# Fitting a nanobody to a Crinkler effector domain

A glutamate on one of the target's helices meets two nanobody side chains at once, forming a salt bridge with an arginine and a hydrogen bond with a tyrosine. It belongs to the Crinkler effector protein N-terminal domain-containing protein of Gonapodya prolifera.

Target sequence: MAASTITLACLLLGENVPFEASIDPSSSVNTLKKVIKAELTPKLSEIAANDLKLWKVDVPYAARASITEDTLKEEGVMEPLKKISFYFPDQGSEEHIRVVVRRPQEEAS

Starting nanobody: QVQLVESGGGSVQAGGSLRLSCAASGYISSIYNMAWFRQAPGKGDERVAVIYYEVDLTNYADSVKGRFTISQDNAKNTVYLQMNSLKPEDTALYYCASKTGSGGPGSYDNWGQGTQVTVSS

This is the structural model for those sequences.
Amino acid sequence: MAASTITLACLLLGENVPFEASIDPSSSVNTLKKVIKAELTPKLSEIAANDLKLWKVDVPYAARASITEDTLKEEGVMEPLKKISFYFPDQGSEEHIRVVVRRPQEEAS
Amino acid sequence: QVQLVESGGGSVQAGGSLRLSCAASGYISSIYNMAWFRQAPGKGDERVAVIYYEVDLTNYADSVKGRFTISQDNAKNTVYLQMNSLKPEDTALYYCASKTGSGGPGSYDNWGQGTQVTVSS
Repeated sequence: MAASTITLACLLLGENVPFEASIDPSSSVNTLKKVIKAELTPKLSEIAANDLKLWKVDVPYAARASITEDTLKEEGVMEPLKKISFYFPDQGSEEHIRVVVRRPQEEAS
Repeated sequence: QVQLVESGGGSVQAGGSLRLSCAASGYISSIYNMAWFRQAPGKGDERVAVIYYEVDLTNYADSVKGRFTISQDNAKNTVYLQMNSLKPEDTALYYCASKTGSGGPGSYDNWGQGTQVTVSS
């Protein structure tokens, strides 16, 4: 039984326009990555969904400019096999960014 | 461009089933997402089902989950919406949409004219 869908306001790091991703909360973070990739298509077409990195955040839309790479802590990273309901047990705050999405980082050479 | 034509609408009693079709033509190889939307009188548009081709996923609105199924034919020329256990609240104009371009998140750039579904109690 997954009677409800959660809608999460997301922001691609380095962008200033939020977007929504709707998902069954019993789904994994990996599935959320697929939904995010598809909702942003074709912007992320050359990036495998698994290579996206997601952070749980709680930032009002008005404050979204404060979200930078330096503000994202490793402790906030959403683990790929955890369920969405683990991170978001209810719908939460309206007009807040709930997920930040980052493209894969370049490797150090 | 892409042209979308819906069919299969009609009247049915509550508890019944209908299968809608959305035939796509034109530059269909450029379609990333296909969705079914509905508009009930006095309400805004609701996306009831979507196929995300790039990631091979489908998704549904809560109002139809478990009752509606989106699917496609082998050539991906036609998308279907199988609607089971229909309720009077499902009465709406149903239309399909496709995303093919570089529009922003959640935008669709081709829309069908729709097919009416009426569910009587």

Every structure here is modeled, and every verdict on binding is predicted from those models rather than measured. Numbering is sequential along each chain, and residues belong to the nanobody unless marked as the target's. Each mutant is built on and compared with the current lead, initially the starting design.

## 1. What does G101D/S102Y do in CDR3?

Gly101 grazes target Pro42, while Ser102 has no lasting contact. Predicted affinity decreases sharply, and the model finds no reliable binding position. Such sparse original contacts do not explain the loss.

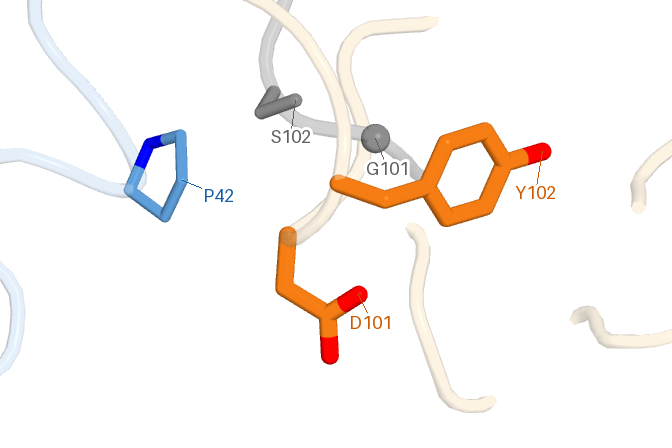
G101D/S102Y near target Pro42, with old side chains gray, new ones orange and target residues blue. In every panel, a dashed line is a polar contact in that particular model; the text counts only contacts that most of the models share.

## 2. How does Y53M/T100G fare?

Neither Tyr53 in CDR2 nor Thr100 in CDR3 consistently touches the target. The mutant is far less likely to bind, by the model, and its placement is uncertain. These residues may help shape their loops.

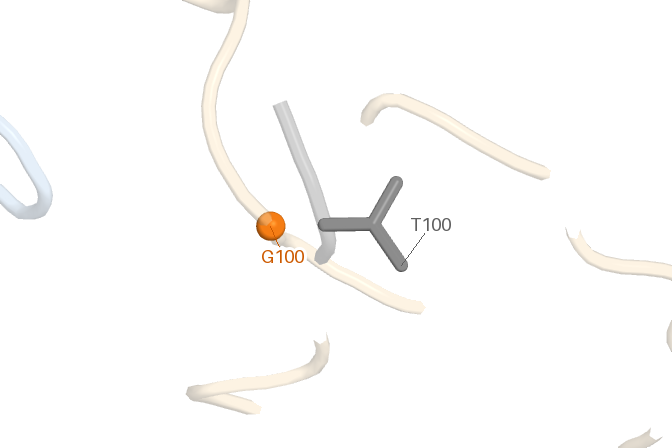
T100G, with no target residue close enough to draw.

## 3. What comes of T58I/S102Y/S107E?

Thr58 in CDR2 and Ser102 and Ser107 in CDR3 all lack regular target partners. The combination is predicted to be harmful. The replacements find no partners either, but Pro105 leaves target Phe19 and Leu40 for target Lys43, while Lys99 gains a salt bridge to target Glu39. Losing hydrophobic packing may outweigh the new charge pair.

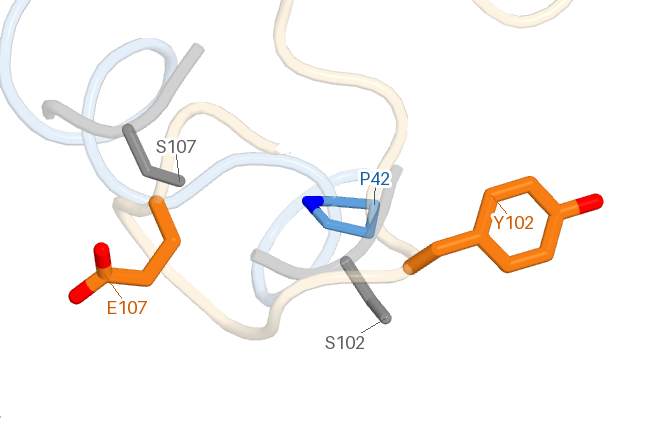
S102Y/S107E with target Pro42.

## 4. And T58I/T100G/G101D?

Of these positions, only Gly101 reaches the target, brushing its Pro42. Predicted affinity increases, and this becomes the current lead. Gly100 and Asp101 both skim target Pro42, while Ile58 has no stable contact. CDR3 may sit more comfortably, though no single mutation can take the credit.

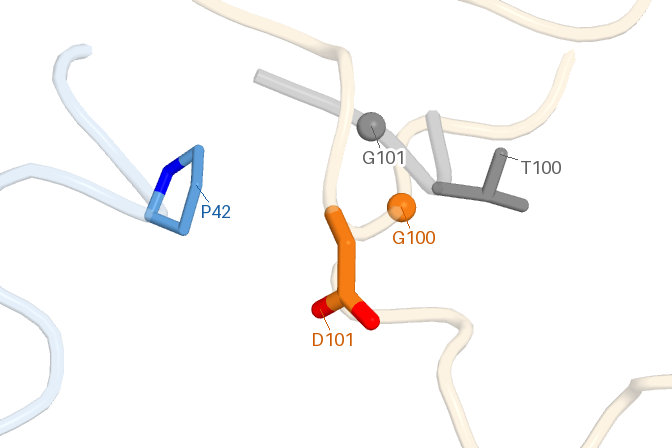
T100G/G101D beside target Pro42.

## 5. Does I58T/D101P/S102G matter?

Asp101 lightly touches target Pro42, whereas Ile58 and Ser102 lack steady partners. By the model, this mutant is less likely to bind. Pro101 keeps the same light touch and the others gain none, so contacts leave the decline unexplained.

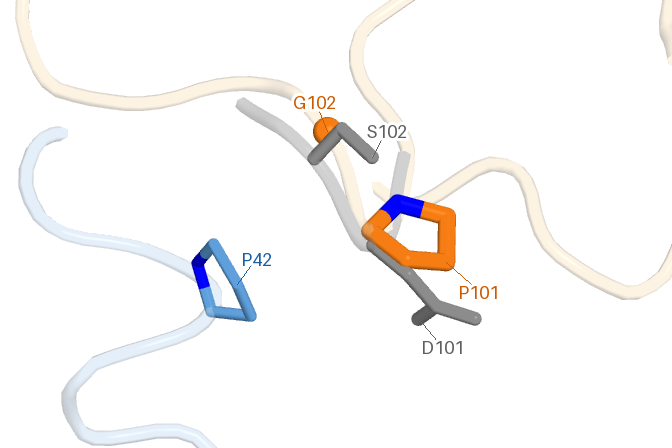
D101P/S102G next to target Pro42.

## 6. What happens with D101Y/G104Q?

In CDR3, Asp101 skims target Pro42, and Gly104 skims target Glu39 and Thr41. The pair is predicted to be very harmful, leaving no dependable complex. Larger side chains may crowd this close approach.

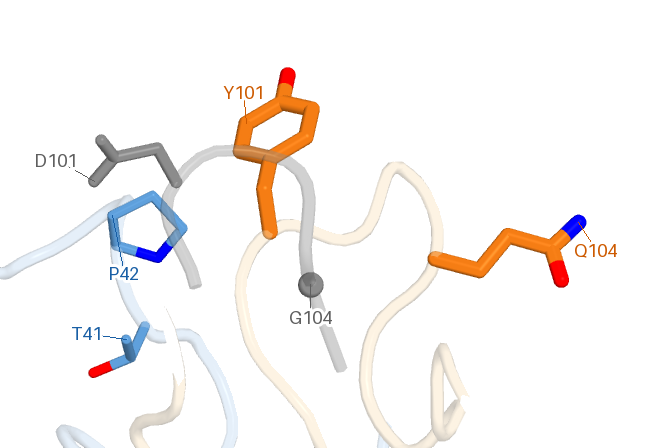
D101Y/G104Q with target Thr41 and Pro42.

## 7. How about N33A/D101E?

Asn33 in CDR1 hydrogen-bonds to the backbone of target Ala38, and Asp101 grazes target Pro42. Predicted affinity falls steeply, with no clear docking position. Alanine's side chain cannot make that bond, a plausible cause, although Glu101 may contribute.

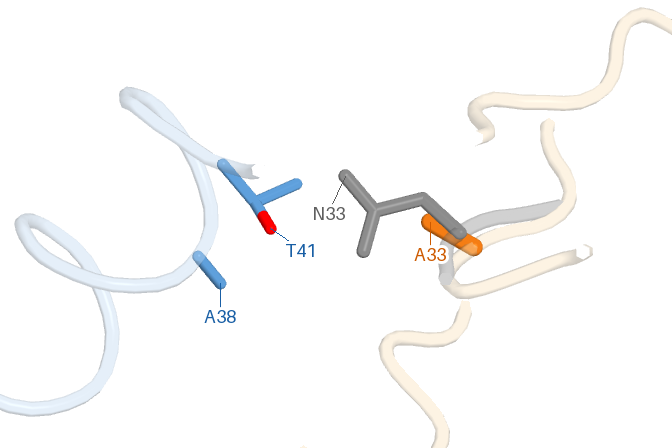
N33A overlaid on the earlier design's pose, with target Ala38 and Thr41.

## 8. What does Y32W/L57M change?

Tyr32 in CDR1 rests against target Thr41 and Pro42, and Leu57 in CDR2 against target Thr31 and Lys34. Predicted affinity decreases. Both replacements keep those partners, Trp32 adds target Ser45, Met57 adds target Val35, and Glu54 gains a salt bridge to target Lys37. These gains do not explain the result: touching more need not mean fitting better.

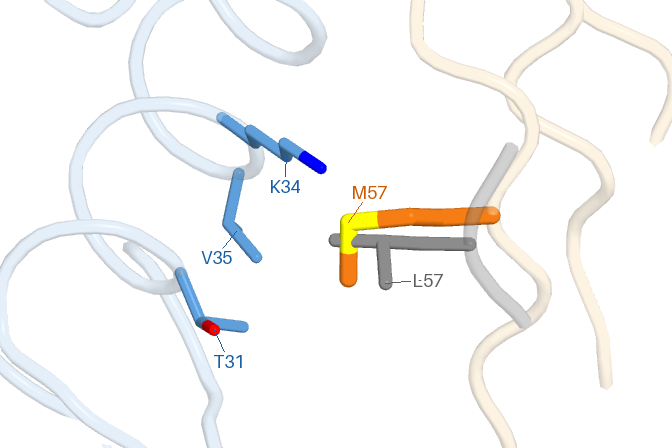
L57M among target Thr31, Lys34 and Val35.

## 9. Where does E54L/P105F lead?

Glu54 in CDR2 hydrogen-bonds to target Thr41, and Pro105 in CDR3 nestles against target Phe19 and Leu40. Binding becomes much less likely in the model, which cannot place the mutant reliably. Leucine's side chain cannot hydrogen-bond, and phenylalanine lacks proline's backbone constraint, so either could be responsible.

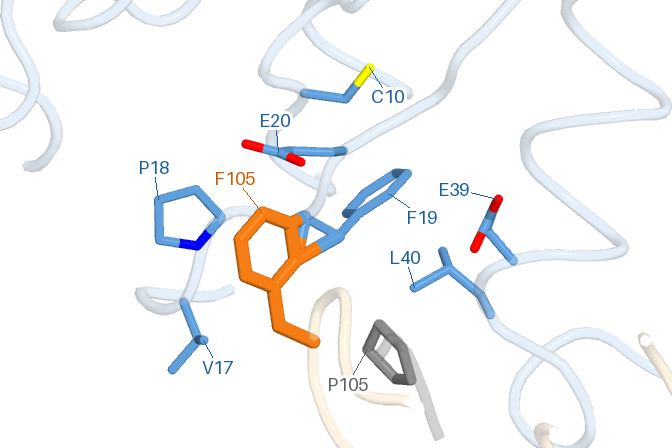
P105F with target Cys10, Val17, Pro18, Phe19, Glu20, Glu39 and Leu40.

## 10. What is the effect of I28T/S102Y?

Neither Ile28 in CDR1 nor Ser102 holds a target contact. The pair is predicted to be helpful and is carried into the current lead. The new residues also lack steady partners, and Lys65 loses its salt bridge to target Asp24, so the contacts do not account for the gain.

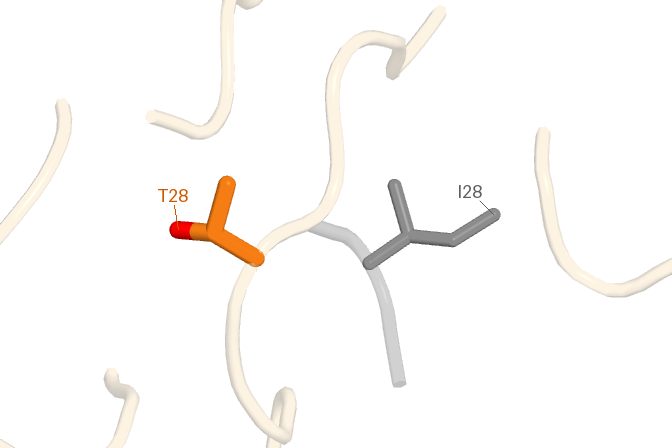
I28T, with the old binder overlaid on the new pose and no target residue near enough to show.

## 11. How does V55W/L57V play out?

Both CDR2 residues lean on target Lys34, and Leu57 also meets target Thr31. Predicted affinity drops heavily, and no convincing complex emerges. Tryptophan may be too bulky at 55, or valine too short at 57.

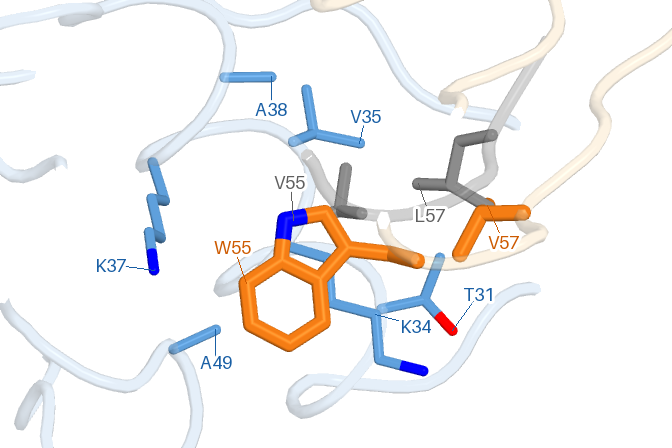
V55W/L57V with target Thr31, Lys34, Val35, Lys37, Ala38 and Ala49.

## 12. What about Y32W/E54D/G103E?

Tyr32 lies against target Thr41 and Pro42, Gly103 brushes both, and Glu54 hydrogen-bonds to that threonine. The trio is predicted to be strongly harmful, with no settled binding position. Aspartate's shorter reach or crowding at 103 may matter, and Trp32 could share the blame.

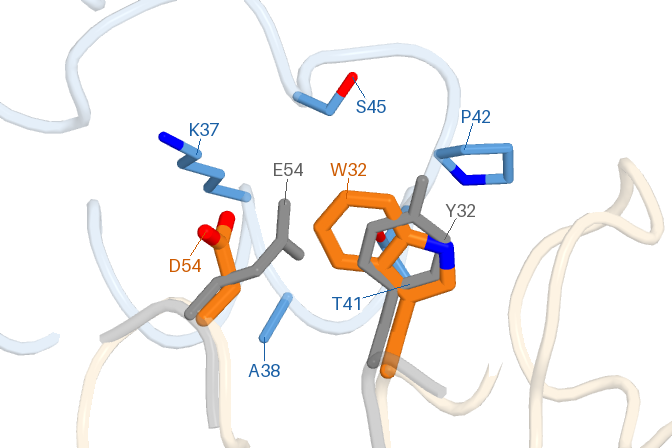
Y32W/E54D with target Lys37, Ala38, Thr41, Pro42 and Ser45.

## 13. What follows from N33L/L57N/K99H?

Asn33 and CDR3's Lys99 hydrogen-bond to the target backbone at Ala38 and Glu39, respectively. Lys99 also touches target Thr41, while Leu57 covers target Thr31 and Lys34. The model rates binding far less likely and offers no trustworthy arrangement. Both backbone bonds and the nonpolar packing may suffer together.

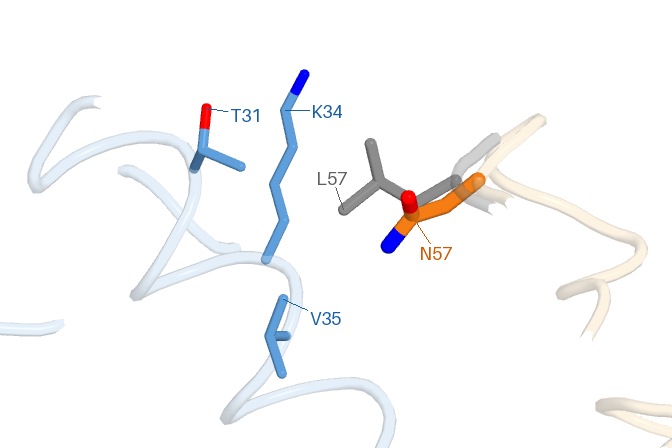
L57N superimposed on the earlier design's pose, with target Thr31, Lys34 and Val35.

## 14. How does CDR3 respond to G103D/G104K/P105I?

The two glycines lightly touch the target around its Thr41, and Pro105 sits on target Phe19 and Leu40. A large decrease in predicted affinity follows, with the docking unresolved. Glycine permits unusual backbone angles and proline restricts them, so replacing all three probably reshapes the loop.

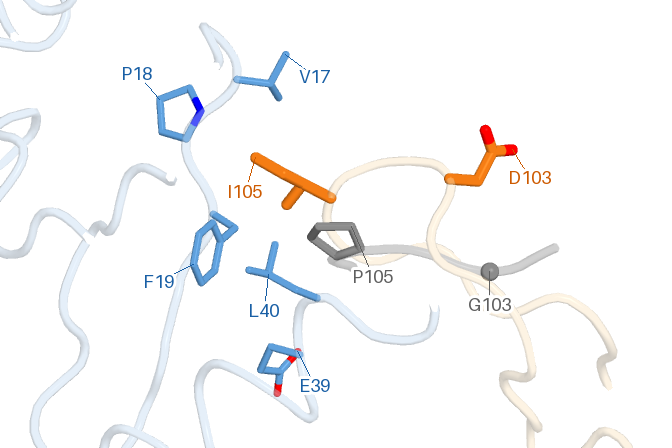
G103D/P105I laid over the earlier design's pose, with target Val17, Pro18, Phe19, Glu39 and Leu40.

## 15. What does N33F/K99R/P105V bring?

Asn33 and Lys99 bond to the target backbone, while Pro105 meets target Phe19 and Leu40. The set is predicted to be very harmful, and its placement is unclear. Phenylalanine cannot replace asparagine's hydrogen bond, which is one of several possible causes.

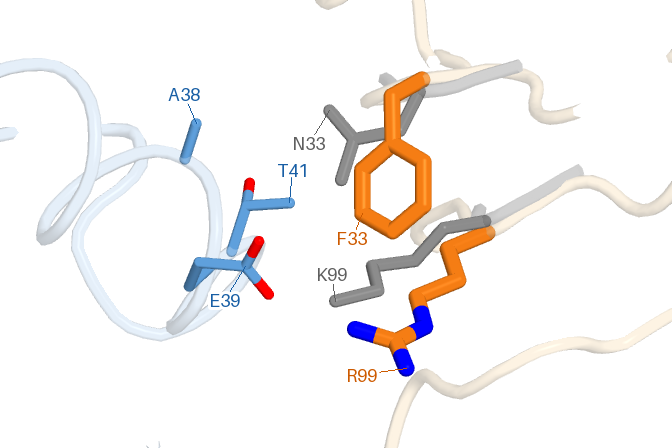
N33F/K99R on the earlier design's pose, with target Ala38, Glu39 and Thr41.

## 16. Does I58T/G100T/D101A make a difference?

Ile58 has no regular partner, and Gly100 and Asp101 only graze target Pro42. This mutant is much less likely to bind, by the model, and lacks a well-defined complex. It removes all three mutations adopted in mutant 4, suggesting that the set matters indirectly, perhaps through loop shape.

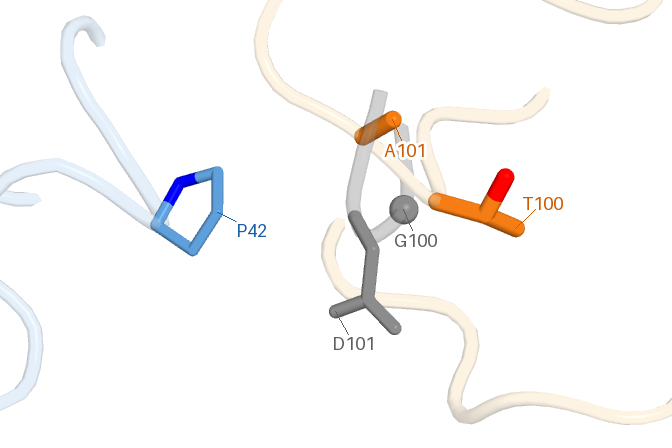
G100T/D101A near target Pro42.

## 17. How does V55E/K99R compare?

Val55 rests on target Lys34, while Lys99 bonds to the backbone of target Glu39 and touches target Thr41. Predicted affinity decreases greatly. Glu55 forms a salt bridge with target Lys37, and Arg99 bonds to the target backbone at Glu39 and Thr41. However, Asn33 loses its bond to target Ala38, and Arg47 its salt bridge to target Glu39. Those original links may be worth more.

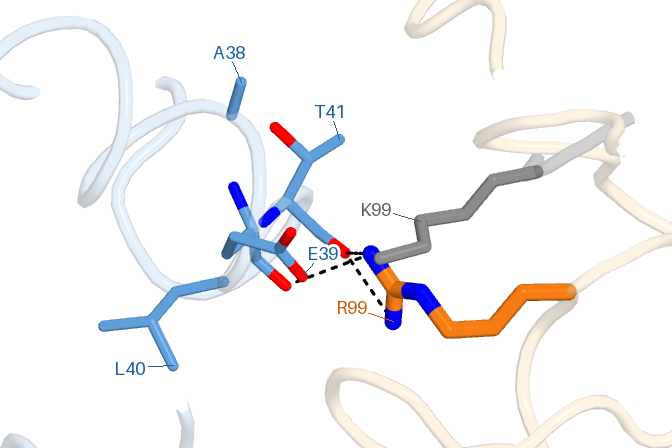
K99R with target Ala38, Glu39, Leu40 and Thr41.

## 18. What results from E54D/Y102G/S107E?

Glu54 hydrogen-bonds to target Thr41, while Tyr102 and Ser107 make no lasting contact. The combination is predicted to be highly harmful. Asp54 trades that bond for a salt bridge to target Lys37, and the other two remain unengaged. The trade may be poor, though the CDR3 mutations could also contribute.

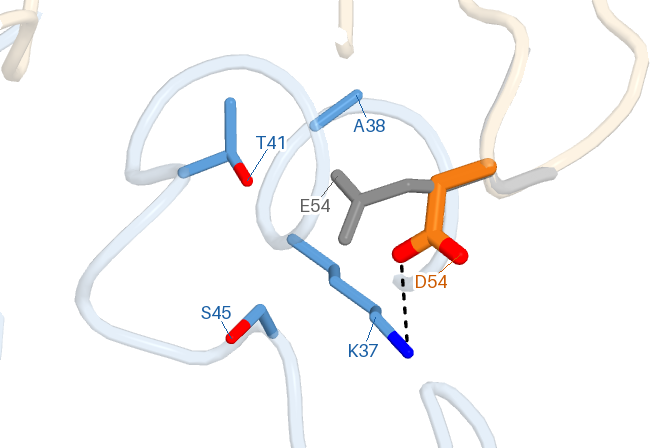
E54D with target Lys37, Ala38, Thr41 and Ser45.

## 19. What does Y52H/E54T do in CDR2?

Tyr52 lies across target Ala38 and Glu39, hydrogen-bonding to the latter, and Glu54 bonds to target Thr41. Predicted affinity is far lower, with no reliable placement. Both replacements are polar but may be too short to preserve those bonds.

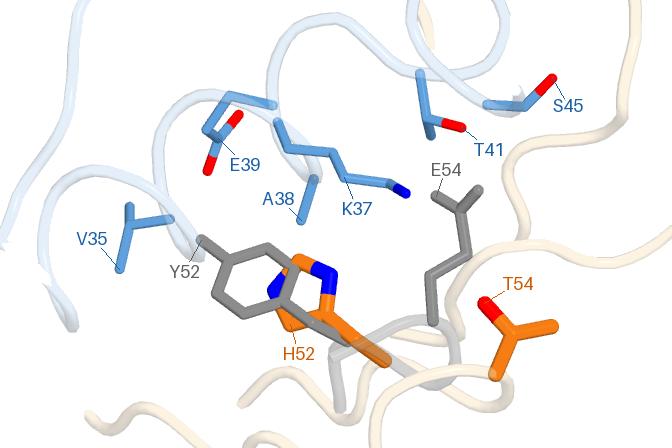
Y52H/E54T overlaid on the earlier design's pose, with target Val35, Lys37, Ala38, Glu39, Thr41 and Ser45.

## What does this target want from a binder?

The best design overall is mutant 10, carrying I28T/T58I/T100G/G101D/S102Y. Its predicted affinity is far above the starting design's, and its modeled interface is moderately confident.

Final nanobody: QVQLVESGGGSVQAGGSLRLSCAASGYTSSIYNMAWFRQAPGKGDERVAVIYYEVDLINYADSVKGRFTISQDNAKNTVYLQMNSLKPEDTALYYCASKGDYGGPGSYDNWGQGTQVTVSS

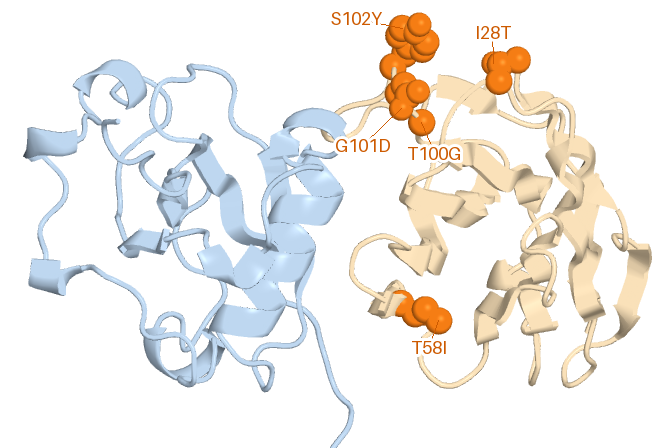
The final complex, with the target pale blue, the binder pale orange and side chains that differ from the start as orange spheres.

The predictions favor polar side chains of the proper reach along the target's Ala38 to Thr41 stretch. Asn33 and Lys99 bond to its backbone, Arg47 and Tyr52 engage target Glu39, and Glu54 reaches target Thr41. Asn59 and Asp62 add bonds to the target backbone at Ser22 and Thr5, though they, like Arg47, go untested by mutation.

For packing, the model prefers aromatic Tyr32 against target Thr41 and Pro42, modest nonpolar Val55 and Leu57 against target Lys34, and Pro105 against target Phe19 and Leu40.

Because mutations come in groups, each individual preference is an inference. Still, the predicted gains arise at positions with little or no target contact. The predictions favor exploring there, while avoiding bulkier packing residues, replacements for Gly103 and Gly104, and new salt bridges that come at the cost of existing hydrogen bonds.